# A nanobody against a mycobacterial oxidoreductase

Let's begin with a glutamate. It sits near the end of a helix at the start of our target, a deazaflavin-dependent oxidoreductase of the nitroreductase family from Mycobacteriales. On one side of it runs a helical face of valines, alanines and more glutamates, and on the other lies a glycine-rich loop.

Here is the target: MPVSEVKHVNEAVIAEFRANAGKVGGILDGIPVVLLHHTGAKTGQPRITPLCLFELGDRRFVPGSFSGRPIDPAWVHNVRAHPDIRAEIGTHTYTATARELPTTERDPIFNQLAETIPTYAQYQARTERVIPIFELTNLRRIDN

And here is the starting nanobody: EVQLVESGGGLVQAGGSLRLSCVASGITLDGRVLAWYRQPPGNERDWVATIFSKTKLYADSVKGRFTVSRDNAKNTLYLQMNSLEPEDTATYYCWDYLNRIWGQGTLVTVSS

Numbering runs sequentially along each chain and follows no antibody scheme. Every structure here is computed, and every change in binding is a model's assessment of the interface, with nothing measured.

The glutamate is the target's E16, and the binder's CDR2 loop hydrogen-bonds to it. CDR3 lies over the beginning of the helix, while CDR1 reaches the target's V9 and I27. All substitutions are in the binder, and each mutant is built on and compared with the best design so far, which we'll call the template.

## CDR2 against the helix

We start with F52L. The phenylalanine, in CDR2, rests against the target's A12, V13, V24 and L28, where helix meets loop. Predicted binding after this substitution improves, and the mutant becomes the template. Leucine keeps A12 and V13 and adds E16, although it leaves V24 and L28, and the binder's T55 comes away from A12. Perhaps the smaller side chain lets CDR2 settle more comfortably against the helix.

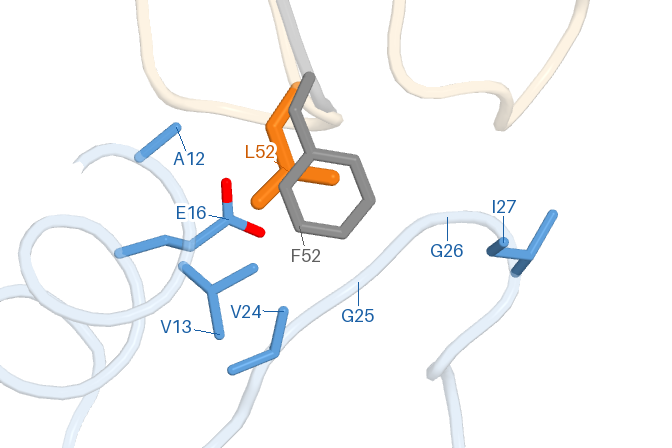
F52L beside the target's A12, V13, E16 and V24 to I27, with the old side chain gray, the new one orange and target residues blue. Each close-up shows one of several predicted models, with close polar atoms joined by dashes; the description keeps to bonds found in a majority of the models.

Further along the loop we have T55V. The threonine hydrogen-bonds to the target's E16 through both backbone and side chain. This mutant underperforms the template in modelled binding, so threonine stays. Valine touches A12, A15 and E16 without hydrogen-bonding, and a new backbone bond from the binder's S53 to E16 does not make up the difference. The two side chains are nearly the same shape, which suggests that the hydroxyl is what the carboxylate favors.

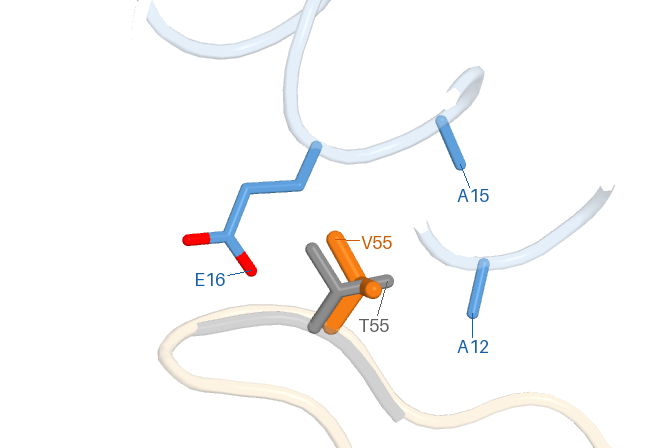
T55V with the target's A12, A15 and E16.

## CDR3 and the margins of the site

Now consider Y97F+R100D, both in CDR3. The tyrosine lies on the target's V9, and the arginine grazes S67. We'd expect this mutant to bind more strongly than the template, and both substitutions carry forward. F97 holds V9 and picks up M1, which D100 also touches. In the starting model the arginine lies near the target's R69, so removing a like charge may help. So may a less polar ring beside V9, and we can't separate the two effects.

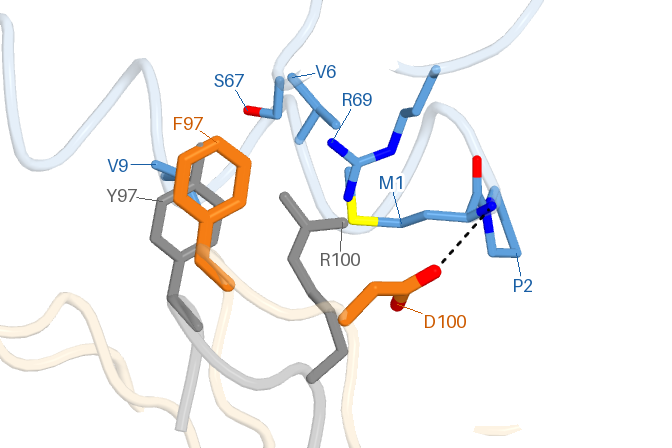
Y97F+R100D with the target's M1, V6, V9, S67 and R69.

Next is L57V, in CDR2, where leucine covers the target's E11 and A12. Computed binding deteriorates, and we keep leucine. Valine still meets A12 but loses E11, probably because it is a carbon shorter and cannot span both.

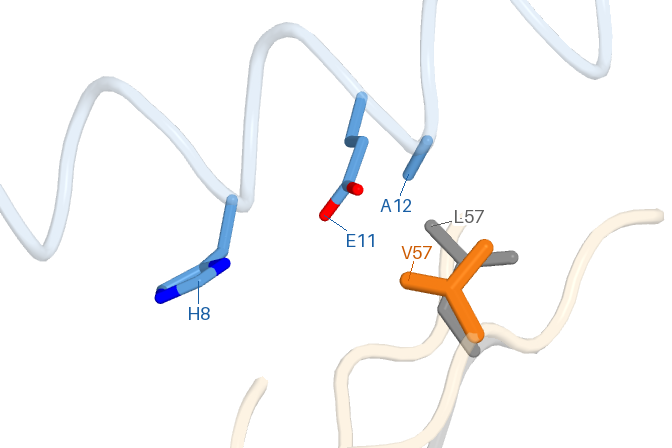
L57V with the target's H8, E11 and A12.

Take R32V+T55H. R32, in CDR1, only brushes the target's I27, while T55 leans on E16 and hydrogen-bonds to it. The model puts this mutant far below the template. V32 finds no steady partner. H55 touches A15 and E16 and keeps a hydrogen bond to the glutamate, but loses the one from its backbone. Elsewhere, the binder's S53 bonds to E16 and its D100 pairs with R69. The bulkier ring may unsettle the CDR2 turn, though V32 could share the blame.

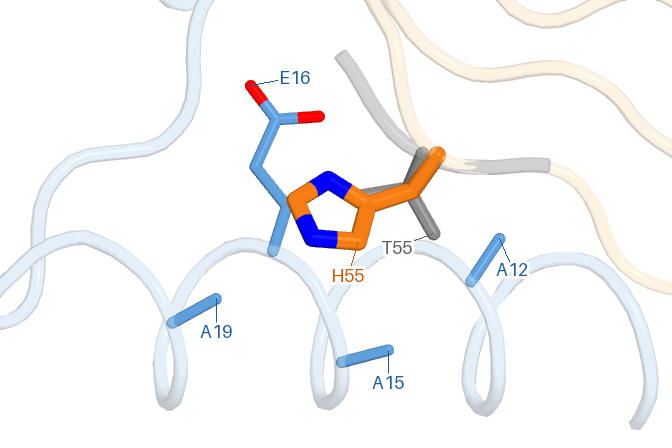
T55H with the target's A12, A15, E16 and A19.

In G31A+D100K, the CDR1 glycine forms a backbone-to-backbone hydrogen bond with the target's I27, and the aspartate touches M1. We'd expect weaker binding than the template's. A31 preserves the bond and adds G26, K100 still touches M1, and the binder's S53 bonds to E16, so the contacts show no obvious loss. Lysine does restore a positive charge in the vicinity of R69, and alanine may strain a backbone suited to glycine.

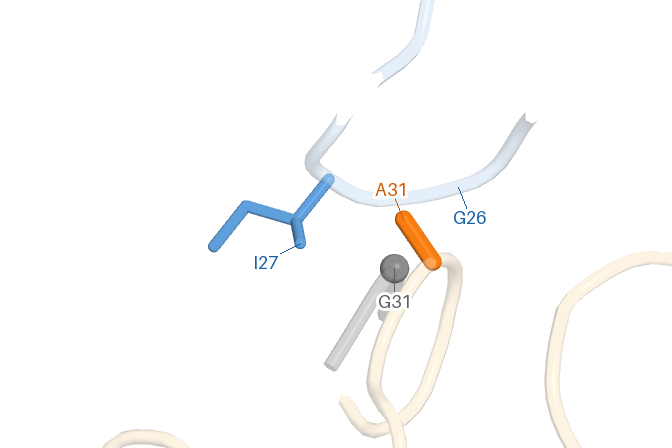
G31A with the target's G26 and I27.

## The helix face and the loop beside it

We turn to K54Y+W95F. K54, in CDR2, lies against the target's E16 and bonds to it through its backbone. W95, in CDR3, spreads over M1, E5 and V9. Predicted binding deteriorates sharply, and the model cannot place the binder with confidence, so we have no new contacts to read. A smaller ring may leave the helix poorly covered, and losing lysine removes a positive charge beside a glutamate.

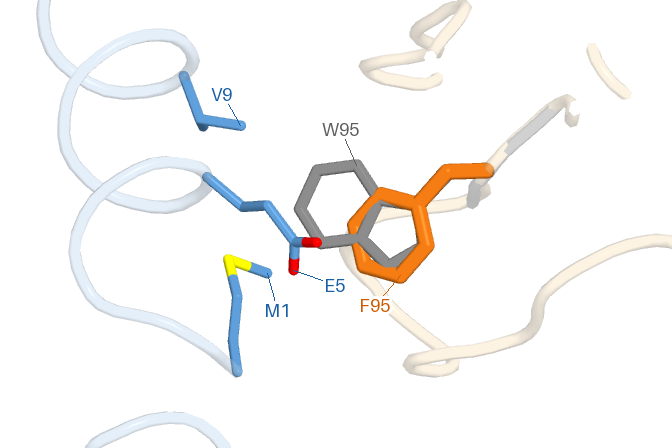
W95F with the target's M1, E5 and V9.

Then comes S53R+L57M, both in CDR2. The serine sits against the target's G25, and the leucine against E11 and A12. This mutant falls well short of the template in computed binding. Yet R53 keeps G25 and forms a salt bridge with D29, and M57 keeps leucine's partners. The binder's Y37, L98 and N99 also gain contacts, with E5, I27 and R126 respectively, while its T55 no longer presses on E16. The contacts don't readily explain so large a drop.

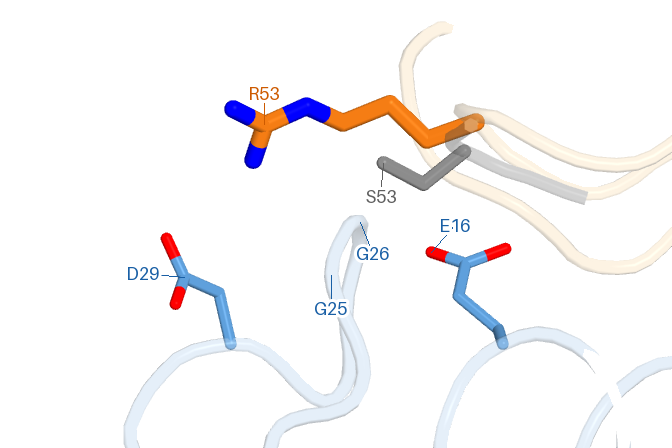
S53R with the target's E16, G25, G26 and D29.

With L52M+W95L, we change the leucine on the target's A12, V13 and E16 together with the tryptophan on M1, E5 and V9. We'd expect much weaker binding, and no reliable arrangement of the complex emerges. Both replacements are hydrophobic, so that property alone seems insufficient. Leucine lacks the broad face of an indole, and methionine is more flexible than the branched residue it replaces.

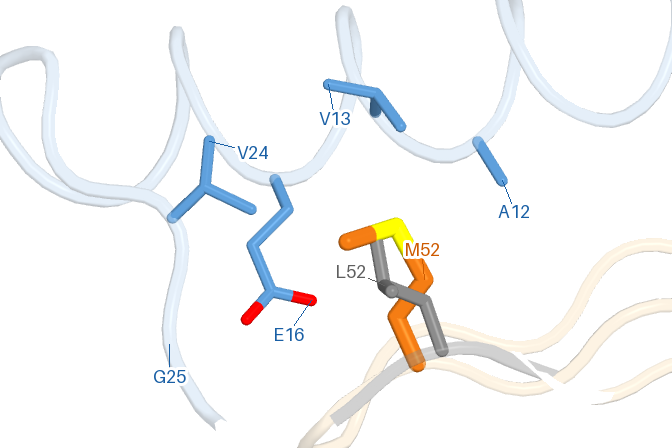
L52M with the target's A12, V13, E16, V24 and G25.

L52A+D100S alters that same leucine, along with the aspartate touching the target's M1. Modelled binding deteriorates greatly, and again the binder's position is uncertain. A methyl group would plausibly leave a gap over A12 and V13, although this mutant cannot tell us what the serine contributes.

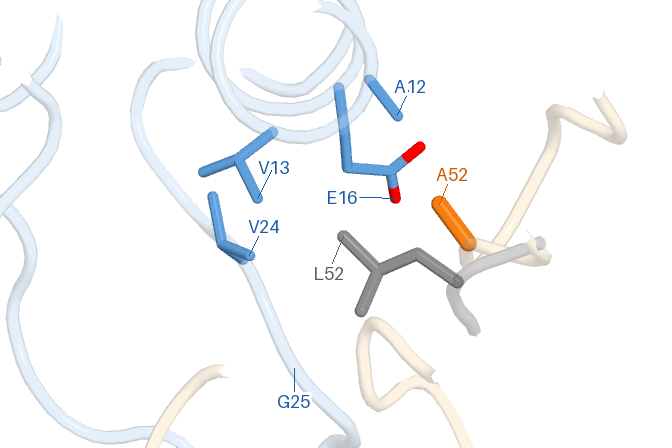
L52A with the target's A12, V13, E16, V24 and G25.

## Side chains at the rim

Let's look at R32Y+D100E. The arginine makes only glancing contact with the target's I27, and the aspartate rests on M1. This mutant matches the template in predicted binding, and the template stands. Y32 now lies against I27, the longer E100 forms a salt bridge with R69, and the binder's S53 bonds to E16. Contacts at an exposed edge may be worth little, since water competes for charges and flexible side chains lose freedom on binding.

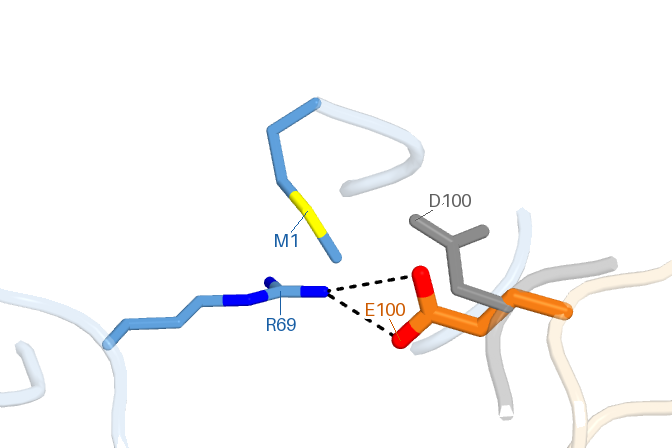
D100E with the target's M1 and R69.

K54I stands alone, replacing the lysine that touches the target's E16 and bonds to it through the backbone. We'd expect weaker binding, so lysine stays. Isoleucine keeps both interactions, and the contacts therefore offer no explanation. Lysine's charge may be useful near this acidic helix, or a side chain branched close to the backbone may suit the turn poorly.

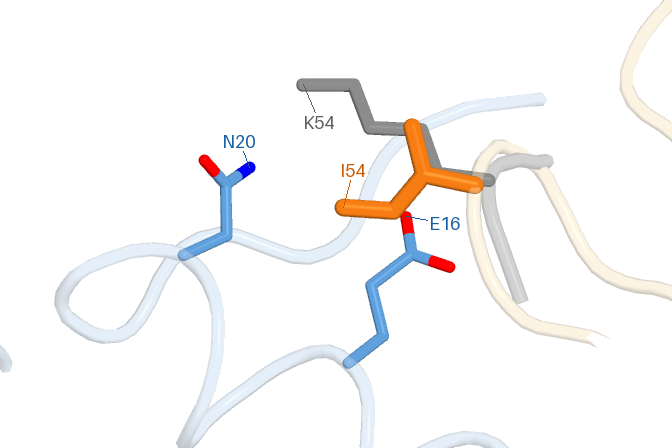
K54I with the target's E16 and N20.

Back in CDR3 we have N99V+D100G. The asparagine skims the target's R126, and the aspartate touches M1. Computed binding remains comparable, and neither substitution is adopted. V99 has no lasting contact, G100 only grazes M1, and the binder's S53 again bonds to E16. Apparently neither original side chain is essential, and position 100 need not be acidic.

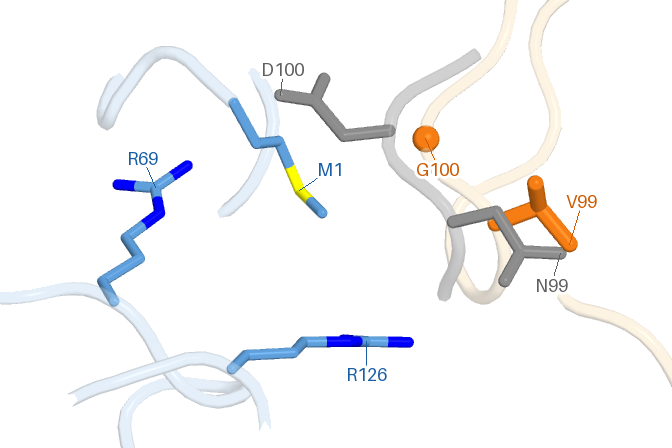
N99V+D100G with the target's M1, R69 and R126.

Next door is L98H, where leucine leans on the target's Y123. This mutant is level with the template in the prediction, so leucine remains. Histidine touches I27 instead, while the binder's S53 bonds to E16 and its T55 meets A12. The Y123 contact seems to be exchangeable.

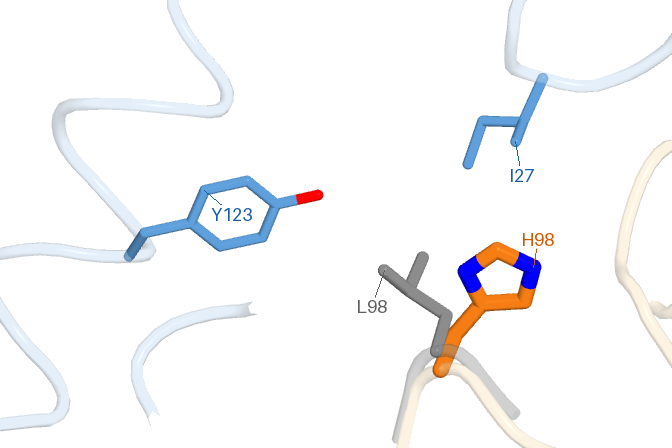
L98H with the target's I27 and Y123.

## Around the target's V9 and V13

Consider R32L+V33I, in CDR1. R32 is at the fringe of the target's I27, and V33 sits on V9. We'd expect stronger binding than the template's, and this mutant takes its place. The partners are unchanged: L32 brushes I27, and I33 sits on V9. Isoleucine's extra carbon may fill the space more snugly, or leucine may suit the hydrophobic surroundings better than arginine, but neither is tested alone.

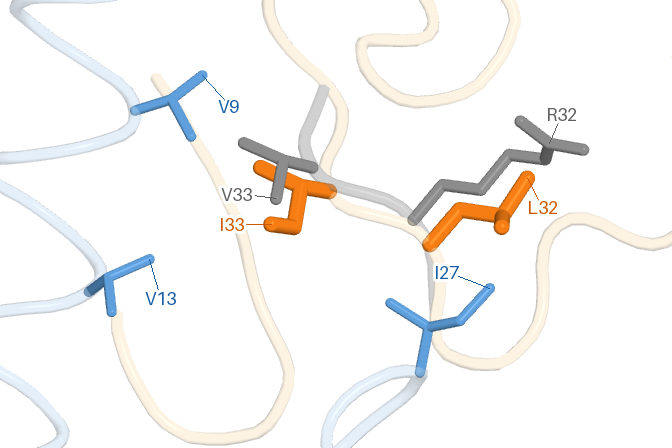
R32L+V33I with the target's V9, V13 and I27.

Now S53T+W95S. The serine adjoins the target's G25, and the tryptophan covers E5 and V9. Predicted binding deteriorates steeply. T53 keeps G25 and both touches and hydrogen-bonds to E16, but the binder's K54 and T55 lose their backbone bonds to that glutamate, and T55 stops leaning on it. S95 makes no steady contact, although F97 gains the target's V6. Losing the indole is a likely cause, with the rearranged CDR2 another candidate.

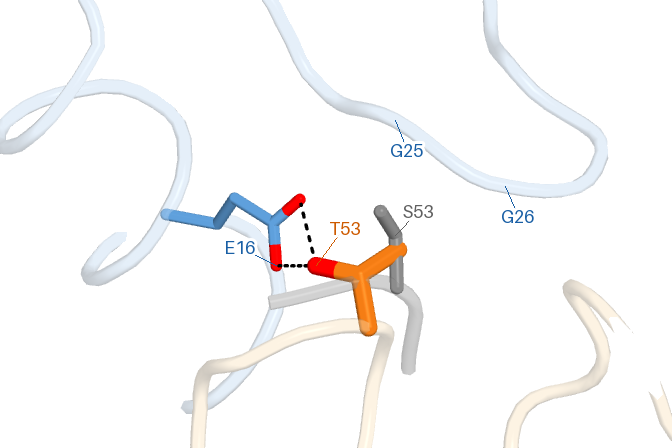
S53T with the target's E16, G25 and G26.

In I33F+L52F, the isoleucine touches the target's V9, and the leucine touches A12, V13, E16 and V24. This mutant underperforms the template in modelled binding. F33 extends to V13 and I27, and F52 to G26 and L28. The binder's F97 and N99 gain hydrogen bonds to R69 and R126 respectively, while T55 eases off E16. Two large rings may crowd the space around V13, which would fit the earlier preference for leucine over phenylalanine at 52.

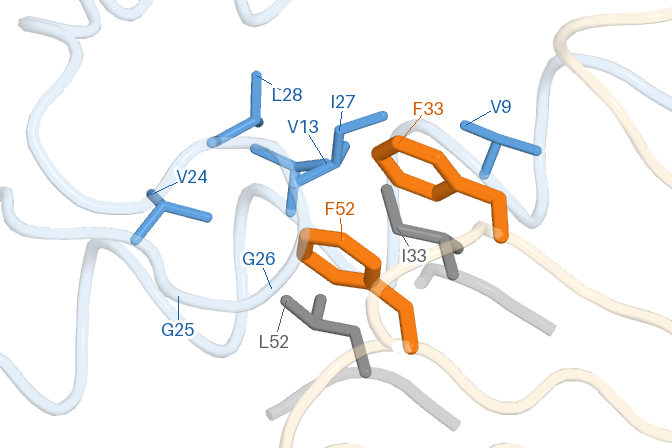
I33F+L52F with the target's V9, V13 and V24 to L28.

L52H changes that leucine alone, on the same A12, V13, E16 and V24. We'd expect binding on par with the template's, and leucine stays. Histidine trades those contacts for a hydrogen bond to the backbone of the target's G25. The binder's K54 and T55 lose their backbone bonds to E16, and T55 its close packing there, while F97 bonds to R69 and N99 to R126. These gains may offset the losses, so position 52 is apparently not limited to hydrophobic residues.

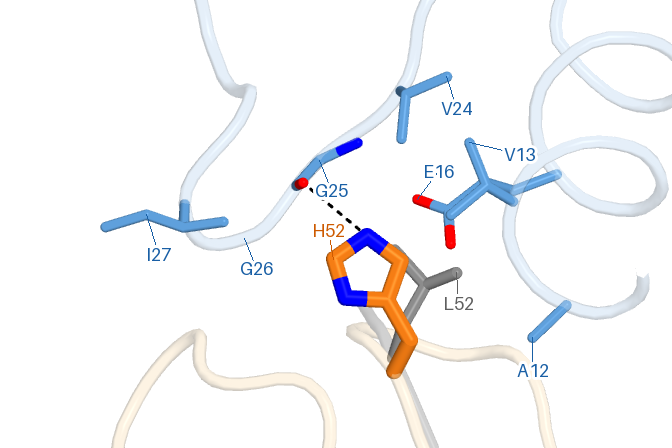
L52H with the target's A12, V13, E16 and V24 to I27.

## The interface as a whole

The best design carries R32L+V33I+F52L+Y97F+R100D. Its interface is confidently modelled, and it is predicted to bind far better than the starting nanobody.

Here is its sequence: EVQLVESGGGLVQAGGSLRLSCVASGITLDGLILAWYRQPPGNERDWVATILSKTKLYADSVKGRFTVSRDNAKNTLYLQMNSLEPEDTATYYCWDFLNDIWGQGTLVTVSS

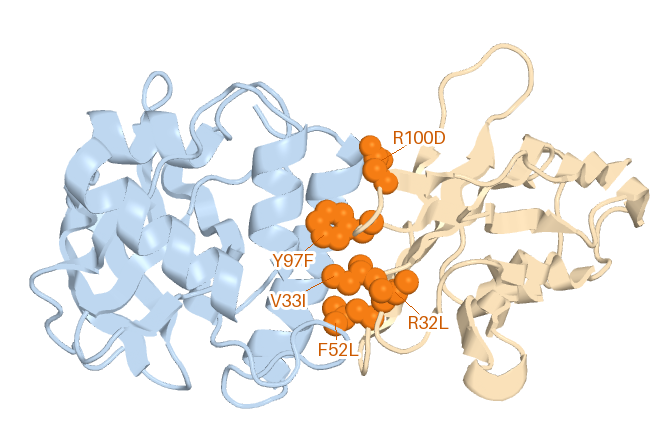
The final complex, with the target pale blue, the binder pale orange and side chains that differ from the start as orange spheres.

So what does this target want? The predictions favor hydrophobic cover along its helix. The binder's I33, W95 and F97 gather on V9, L57 spans E11 and A12, and the framework residues Y37, W102 and W47 meet E5 and H8. Every mutant lacking W95 fares much worse, though each has a second substitution. At 52, they favor a medium-sized side chain: leucine, with histidine a comparable alternative.

Around the target's E16, they favor the hydroxyl of T55 and the lysine at 54, with a small S53 beside G25. The binder's G31 ties its backbone to I27. Positions 98 to 100 are more forgiving, although a positive charge at 100, near the target's R69, looks best avoided.

The predictions also argue against shortening 57, putting phenylalanines at both 33 and 52, and adding contacts for their own sake. No mutant that gains a salt bridge here improves on its template, and the modelled gains come mostly with modest changes to side chains already facing the helix.